# Editing a nanobody against a Sorangium cellulosum DUF4351 protein

The target is a DUF4351 domain-containing protein from Sorangium cellulosum, possibly a single domain of it: MTALGRQGRQAGEREGRQEGQRSTLLKQLRLRFGELPEPVVARVRAADAAQIEGWTERVLTSPTLDDCLTER

The starting nanobody, numbered sequentially rather than by an antibody scheme: QVQLQESGGGLVQAGGSLRLSCAASGTILSLNDIGWYRQAPGKQREWVAGIFRDGTIVYADFVKGRFTISRDNAKNTVFLQMNSLKPEDTAVYYCNRIPLSPRDEPGPWGKGTQVTVSS

Structure prediction before any mutation:
């Protein structure tokens, strides 16, 4: 009971953090680069945690959206 | 000059399948981000699916697993496999590069390929 409940709670917290990181990245991208094309929004929403983290590290310094999303 | 040519459209019954092709000259498609778009009569052109140069694939929400985009580098061609077609999928389908910012523009639109799905 306790281990199973802990696993469910931990999974929910991980999904919430990933969604929060994704939302924050989208906001930062829009602030820097304006309205995003639909394919780009879809790409960010489908990205894994490593991609989100890498893009988040680059969003403040990349000169263009292409540079941010193409470099890893 | 980059030229993209769409083909593979036709008339099918609902539930049927079609495979569209986007063949390129003047560029290597695997070095570009390519999208499929569609425009039904009286509607704005809308994005359907995309494949980014790193191989990442994305779909519009309305696709719901019915379409598959793919790329064949040897043929310099991008495909859209369309299954479980519905009458609301009736449109002219186009391929073009994906713009990466609001100031970025796609290349010239081709003639497209007509897809007609009868009920």
């Amino acid at each position: 009971m306790t281990a199973l409940g802990r696993q469910g709670r931990q999974a929910g917290e991980r999904e919430g953090r990933q969604e929060g990181q994704r939302s924050t990245l989208l906001k930062q991208l829009r602030l820097r680069f304006g309205e995003l094309p639909e394919p780009v929004v879809a790409r960010v929403r489908a990205a894994d945690a490593a991609q989100i983290e890498g893009w988040t590290e680059r969003v403040l310094t990349s000169p263009t959206l292409d540079d941010c999303l193409t470099e890893r | 000059q980059v030229q993209l040519q769409e083909s593979g459209g036709g008339l099918v019954q609902a539930g049927g399948s079609l495979r569209l092709s986007c063949a390129a000259s003047g560029t290597i498609l695997s070095l570009n981000d390519i999208g499929w778009y569609r425009q039904a009569p009286g509607k704005q052109r809308e994005w359907v699916a995309g494949i980014f140069r790193d191989g990442t694939i994305v779909y519009a929400d309305f696709v719901k697993g019915r379409f598959t985009i793919s790329r064949d580098n040897a043929k310099n061609t991008v495909f859209l496999q369309m299954n479980s077609l519905k009458p609301e999928d009736t449109a002219v389908y186009y391929c073009n590069r994906i713009p990466l910012s609001p100031r970025d523009e796609p290349g010239p639109w081709g003639k497209g390929t007509q897809v007609t799905v009868s009920s």

All structures and binding outcomes here are computed predictions, not assay results.

## 1. P102K

How does P102K, in the binder's CDR3 loop, affect recognition of the target? Predicted recognition improves. Proline grazes the target's F33 and E35, while lysine only brushes E35. Contacts do not explain the gain, though removing a rigid proline may let the loop settle better. This variant becomes the reference, the best design so far.

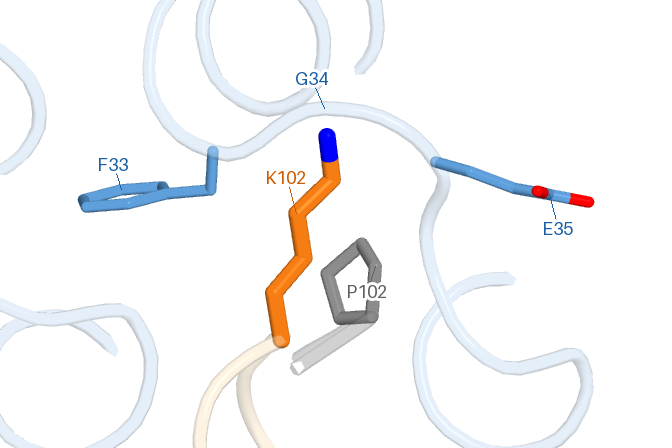
P102K near target F33, G34 and E35, with the old side chain gray, the new one orange and target residues blue. Throughout, dashed lines are the polar contacts of just the one model drawn; the text goes by what most predictions agree on, which may be fewer bonds.

## 2. L100W/R103T

Should we worry that L100W/R103T, both in CDR3, might wreck binding? No, the pair is predicted to enhance it. Leucine rests against target D66, whereas tryptophan's broad ring also reaches V40, L65, L69 and T70, a largely hydrophobic patch. Position 103 makes no lasting contact either way.

Elsewhere, binder T56 gains a hydrogen bond to target R43, and binder D33 comes near the like-charged target D66. The contacts point to tryptophan, but this variant cannot separate the edits. Both enter the reference.

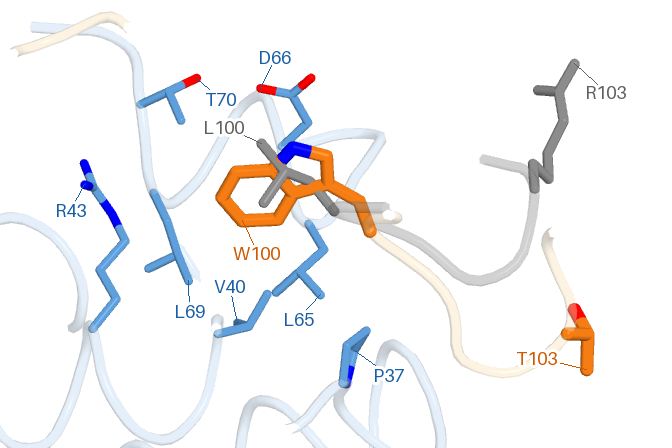
L100W/R103T with target V40, L65, D66, L69 and T70.

## 3. W100D

What is the expected outcome of W100D? Probably diminished binding, according to the prediction. Aspartate abandons the hydrophobic patch and puts a negative charge beside target D66, where repulsion is likely. Binder K102 gains a backbone hydrogen bond with target E35, but binder T56 loses its bond to target R43. The reference keeps W100.

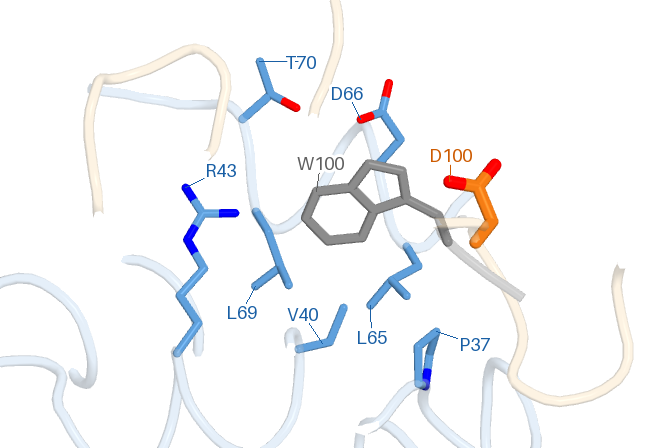
W100D with target V40, L65, D66 and L69.

## 4. F52I/D54P

Should F52I/D54P, in CDR2, count as a gain-of-binding variant? No, it is predicted to lose binding heavily. In the reference, F52 lies against target P39 and R43, and D54 forms a salt bridge with R43. The edits remove both the ring and the charge. The variant cannot be placed reliably on the target, so its contacts are unknown and neither edit can be singled out.

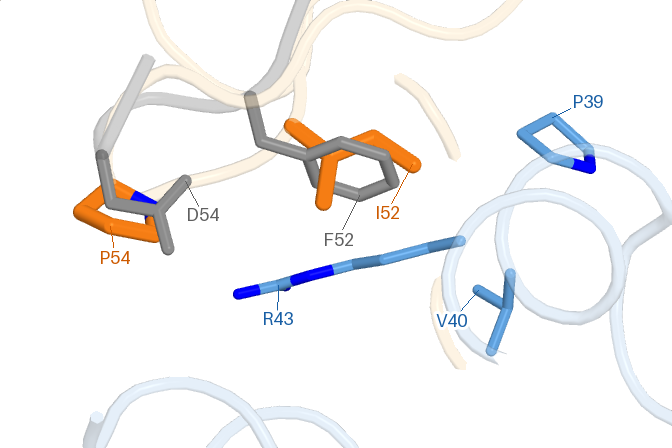
F52I/D54P with target P39, V40 and R43.

## 5. F52I/R53Y

What does F52I/R53Y do to recognition? Predicted recognition suffers badly. Besides removing the F52 ring, it replaces R53, which forms a salt bridge with target D66. Tyrosine has no positive charge to offer that acid. No dependable binding arrangement emerges, and either edit could be responsible.

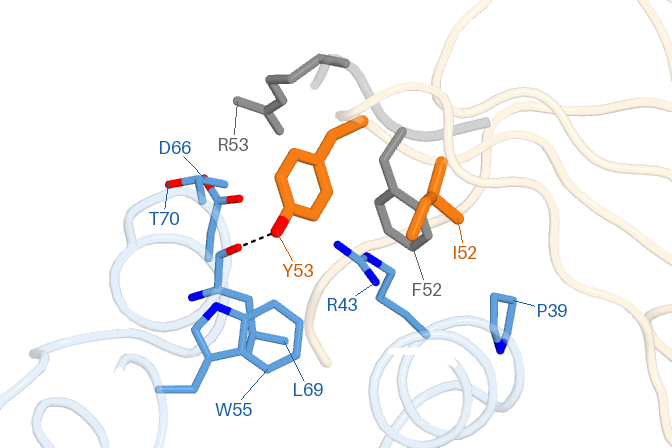
F52I/R53Y with target P39, R43 and D66.

## 6. V58Q/Y59F

Is V58Q/Y59F, in CDR2, a threat to binding? Yes, binding is predicted to worsen. Glutamine sits against target A42 and R43 just as valine does, and neither residue at 59 holds a contact with the target. A compact nonpolar side chain may suit position 58 better, but the contacts leave the loss unexplained.

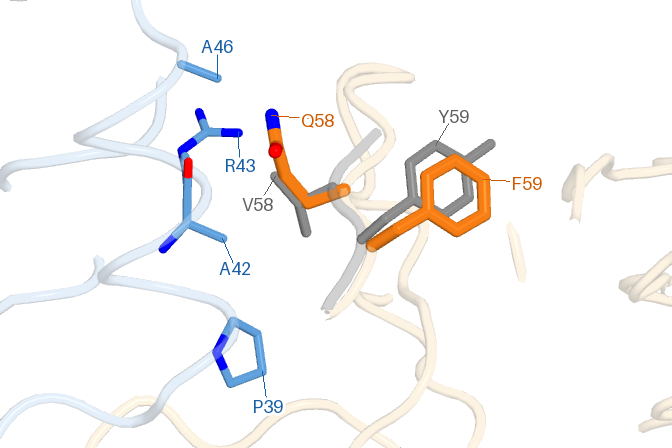
V58Q/Y59F with target P39, A42, R43 and A46.

## 7. D54R/S101N

What should we expect from D54R/S101N? Greatly diminished binding is predicted. Arginine at 54 gives up the salt bridge to target R43 and lies against target E71 instead. In CDR3, asparagine skims target P37 as serine does. Binder D33 is no longer near target D66, yet that does not rescue the variant. Reversing the charge of R43's partner is the likelier cause, though it is not tested alone.

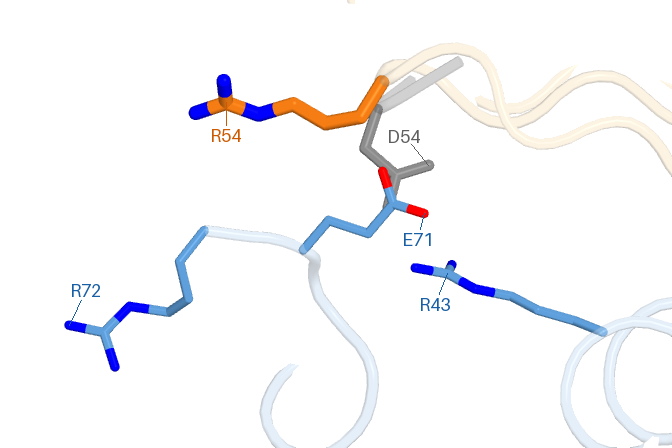
D54R with target R43, E71 and R72.

## 8. W100A/S101F

Does W100A/S101F gain binding? No, the prediction is a large loss. Alanine only grazes target P37, L65 and D66, leaving most of tryptophan's patch uncovered. Phenylalanine at 101 trades serine's light touch on P37 for contact with target F33 and T64, and binder T56 loses its bond to target R43. A ring at the neighboring position apparently cannot stand in for W100.

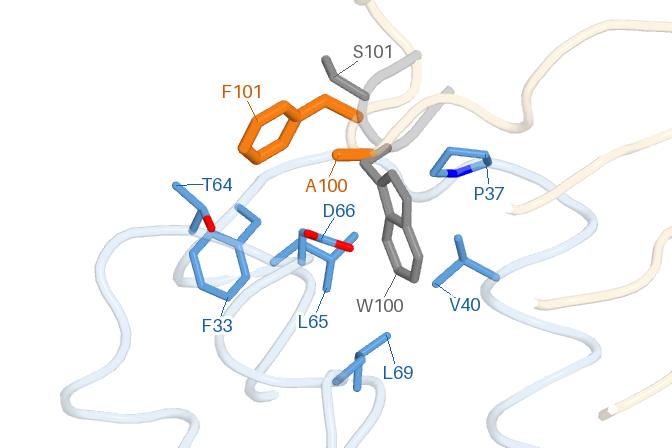
W100A/S101F with target F33, P37, T64, L65 and D66.

## 9. W100L/K102I

How well does the binder recognize its target with W100L/K102I? Less well, the prediction says. Leucine keeps only target D66 from tryptophan's patch. K102 lies along target E35 and L36 in the current reference, whereas isoleucine meets E35 alone. Binder T56 also loses its bond to target R43. Both edits shrink the contact surface, so either may contribute.

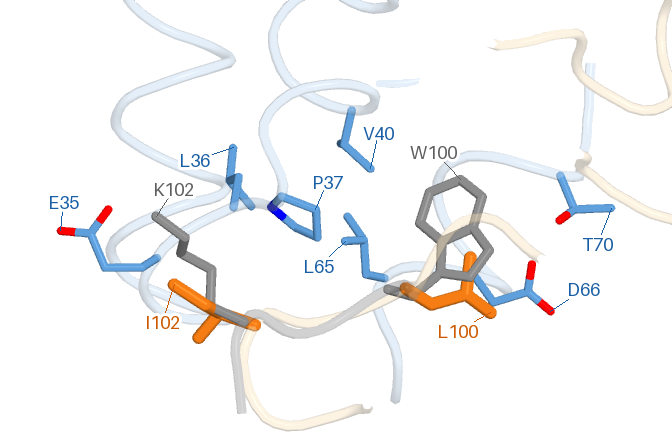
W100L/K102I with target E35, L36, V40, L65 and D66.

## 10. K102P

Might K102P damage binding? Yes, it is predicted to weaken it. Restoring proline exchanges lysine's contact with target E35 and L36 for a faint touch on F33 and E35, although binder D33 is no longer close to target D66. Together with the first variant, this suggests that proline fits poorly opposite this target loop.

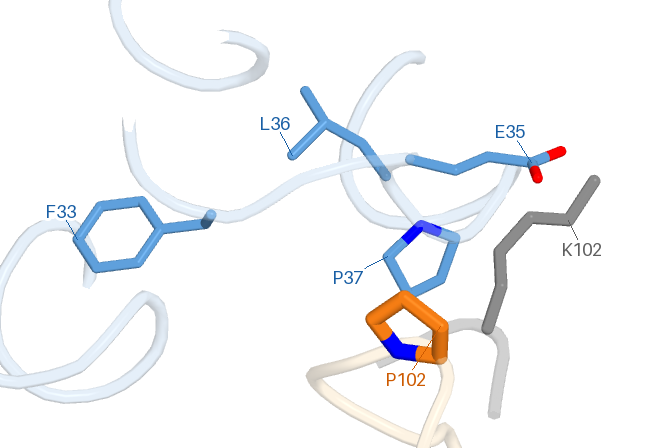
K102P with target F33, E35 and L36.

## 11. W100L

What is the likely outcome of W100L alone? The predicted outcome is weaker binding. Leucine reaches target L65 and D66 but misses V40, L69 and T70, and the bond from binder T56 to target R43 disappears. This isolates tryptophan's contribution: a hydrophobic side chain seems insufficient unless it is also broad enough to span the patch.

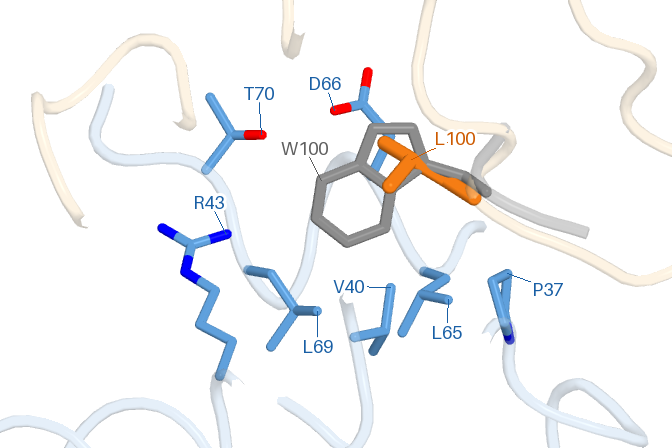
W100L with target V40, L65, D66, L69 and T70.

## 12. T56N/W100L

Is T56N/W100L a gain-of-binding variant? No, it is predicted to lose binding. In CDR2, threonine both leans on target R43 and hydrogen-bonds to it, while asparagine merely brushes R43 and Q51. Leucine retains only target D66, and binder K102 slips off target E35. Since W100L is unfavorable by itself, asparagine's own effect is uncertain.

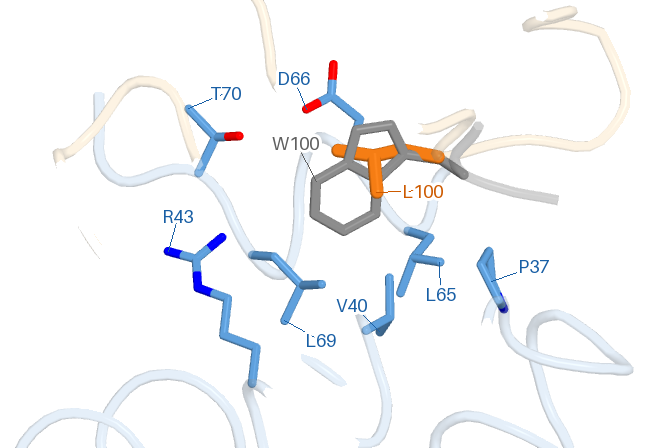
W100L with target V40, L65, D66, L69 and T70.

## 13. Y59I/W100L

How does Y59I/W100L change recognition? Predicted recognition suffers. Position 59 stays out of steady contact. Leucine touches target D66 and adds a backbone hydrogen bond with it, but leaves the rest of the patch. Binder T56 loses its bond to target R43, and binder K102 its contact with target E35. The new bond apparently cannot make up for these losses.

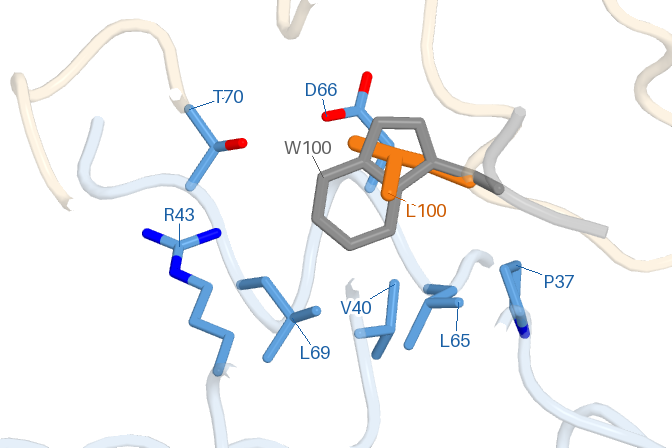
W100L with target V40, L65, D66, L69 and T70.

## 14. D54Y

Should D54Y worry us? Yes, binding is predicted to decline. Tyrosine forfeits the salt bridge with target R43 and settles against target E71. The hydrogen bond from binder T56 also shifts from R43 to E71. This single edit supports keeping aspartate at 54, since contacts with E71 seem a poor exchange for holding R43.

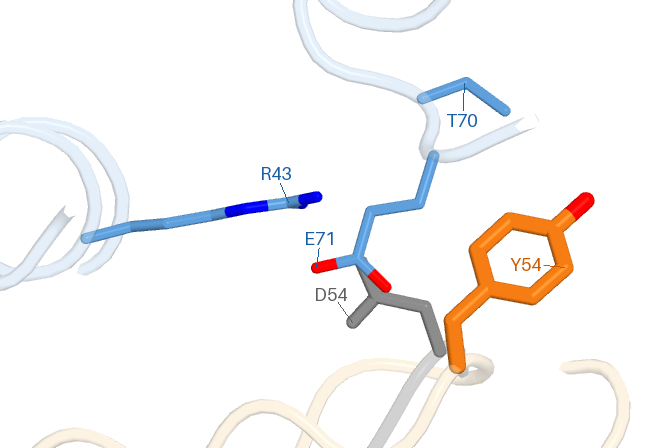
D54Y with target R43, T70 and E71.

## 15. T56Q/K102A

What outcome is expected for T56Q/K102A? Probably improved binding, going by the prediction. Glutamine preserves threonine's contact and hydrogen bond with target R43, and adds a bond to that residue's backbone, plausibly through its longer reach. Alanine at 102 keeps target E35 but not L36, so a positive charge appears dispensable there.

Binder P99 now meets target P37, and binder D33 is no longer near target D66. Neither edit can take sole credit, and both enter the reference.

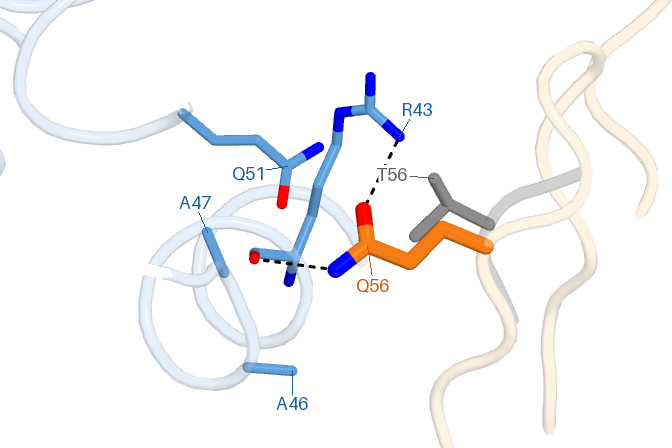
T56Q with target R43, A46, A47 and Q51.

## 16. F52Q/I98V

Would F52Q/I98V count as a gain in binding? No, a steep loss is predicted. F52 in CDR2 and I98 in CDR3 both rest on target P39, with F52 also covering R43. Making one polar and shortening the other may undermine this shared contact, but the variant's placement is too uncertain to tell.

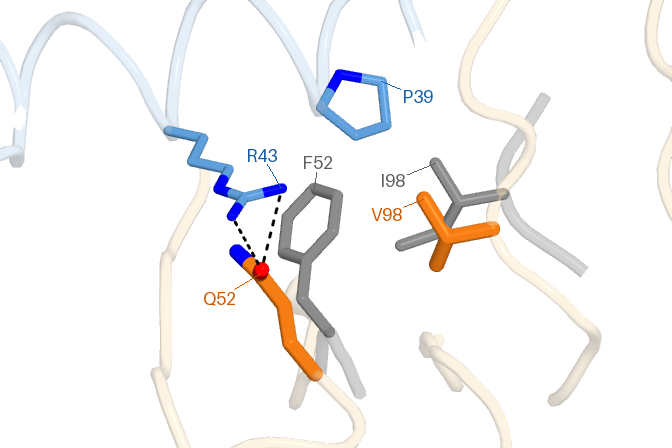
F52Q/I98V with target P39 and R43.

## 17. R53H/W100I

What happens to recognition with R53H/W100I? It is predicted to fall sharply. Histidine, shorter than arginine and mostly uncharged, loses the salt bridge to target D66 and just grazes target R43. Isoleucine touches only D66 within tryptophan's patch. Binder D54 gains a hydrogen bond to target Q51, apparently too little to offset both losses.

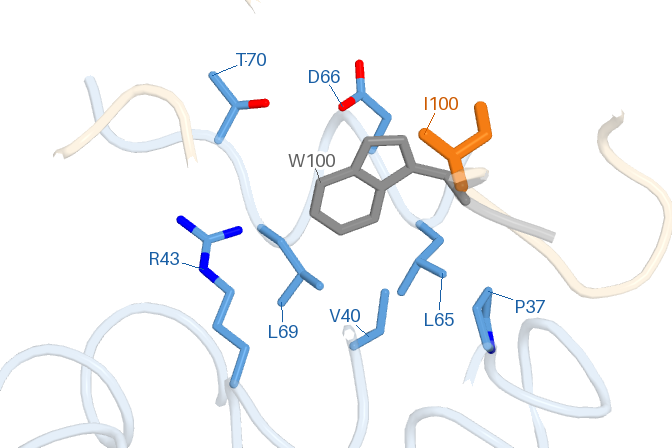
W100I with target V40, L65, D66, L69 and T70.

## 18. F52H/R53S

Could F52H/R53S wreck binding? Yes, it is predicted to become far worse. Histidine offers a smaller, more polar ring where F52 covers target P39 and R43, and serine cannot reproduce R53's salt bridge with target D66. No trustworthy arrangement is found for the complex, so the effects of the edits remain entangled.

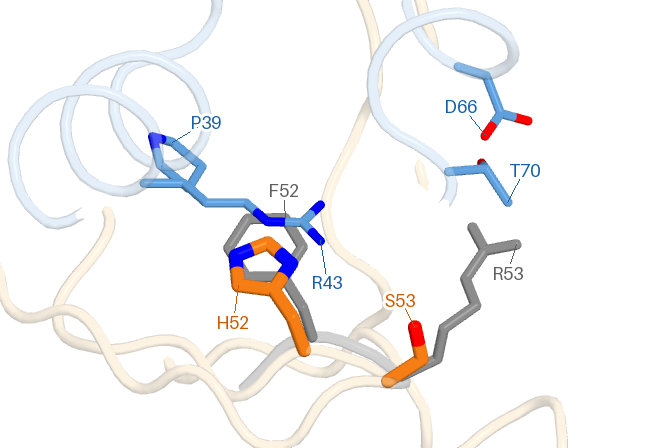
F52H/R53S with target P39, R43 and D66.

## The resulting design and its lessons

The best design is variant 15, which carries T56Q/L100W/P102A/R103T relative to the start. It is predicted to bind far better than the starting nanobody, with a confidently modelled interface.

Its sequence is: QVQLQESGGGLVQAGGSLRLSCAASGTILSLNDIGWYRQAPGKQREWVAGIFRDGQIVYADFVKGRFTISRDNAKNTVFLQMNSLKPEDTAVYYCNRIPWSATDEPGPWGKGTQVTVSS

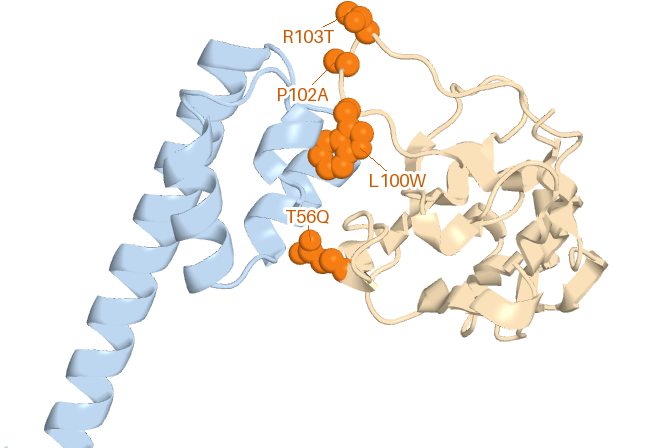
The final complex, with the target pale blue, the binder pale orange and side chains that differ from the start as orange spheres.

The predictions favor a binder that surrounds the target's helical R43, with aspartate at 54 for the salt bridge, glutamine at 56 for hydrogen bonds, and nonpolar F52 and V58 alongside. Binder F52, I98 and framework W47 cover target P39, and R53 supplies a positive partner for target D66. Every variant replacing F52 or R53 is predicted to bind far worse, though each also carries another edit.

In CDR3, the predictions favor tryptophan at 100, spread across target V40, L65, D66, L69 and T70. Beside the target's loop, P99 meets P37, and a small alanine at 102 suffices against E35. They disfavor smaller or acidic side chains at 100, proline at 102, and giving up either salt bridge.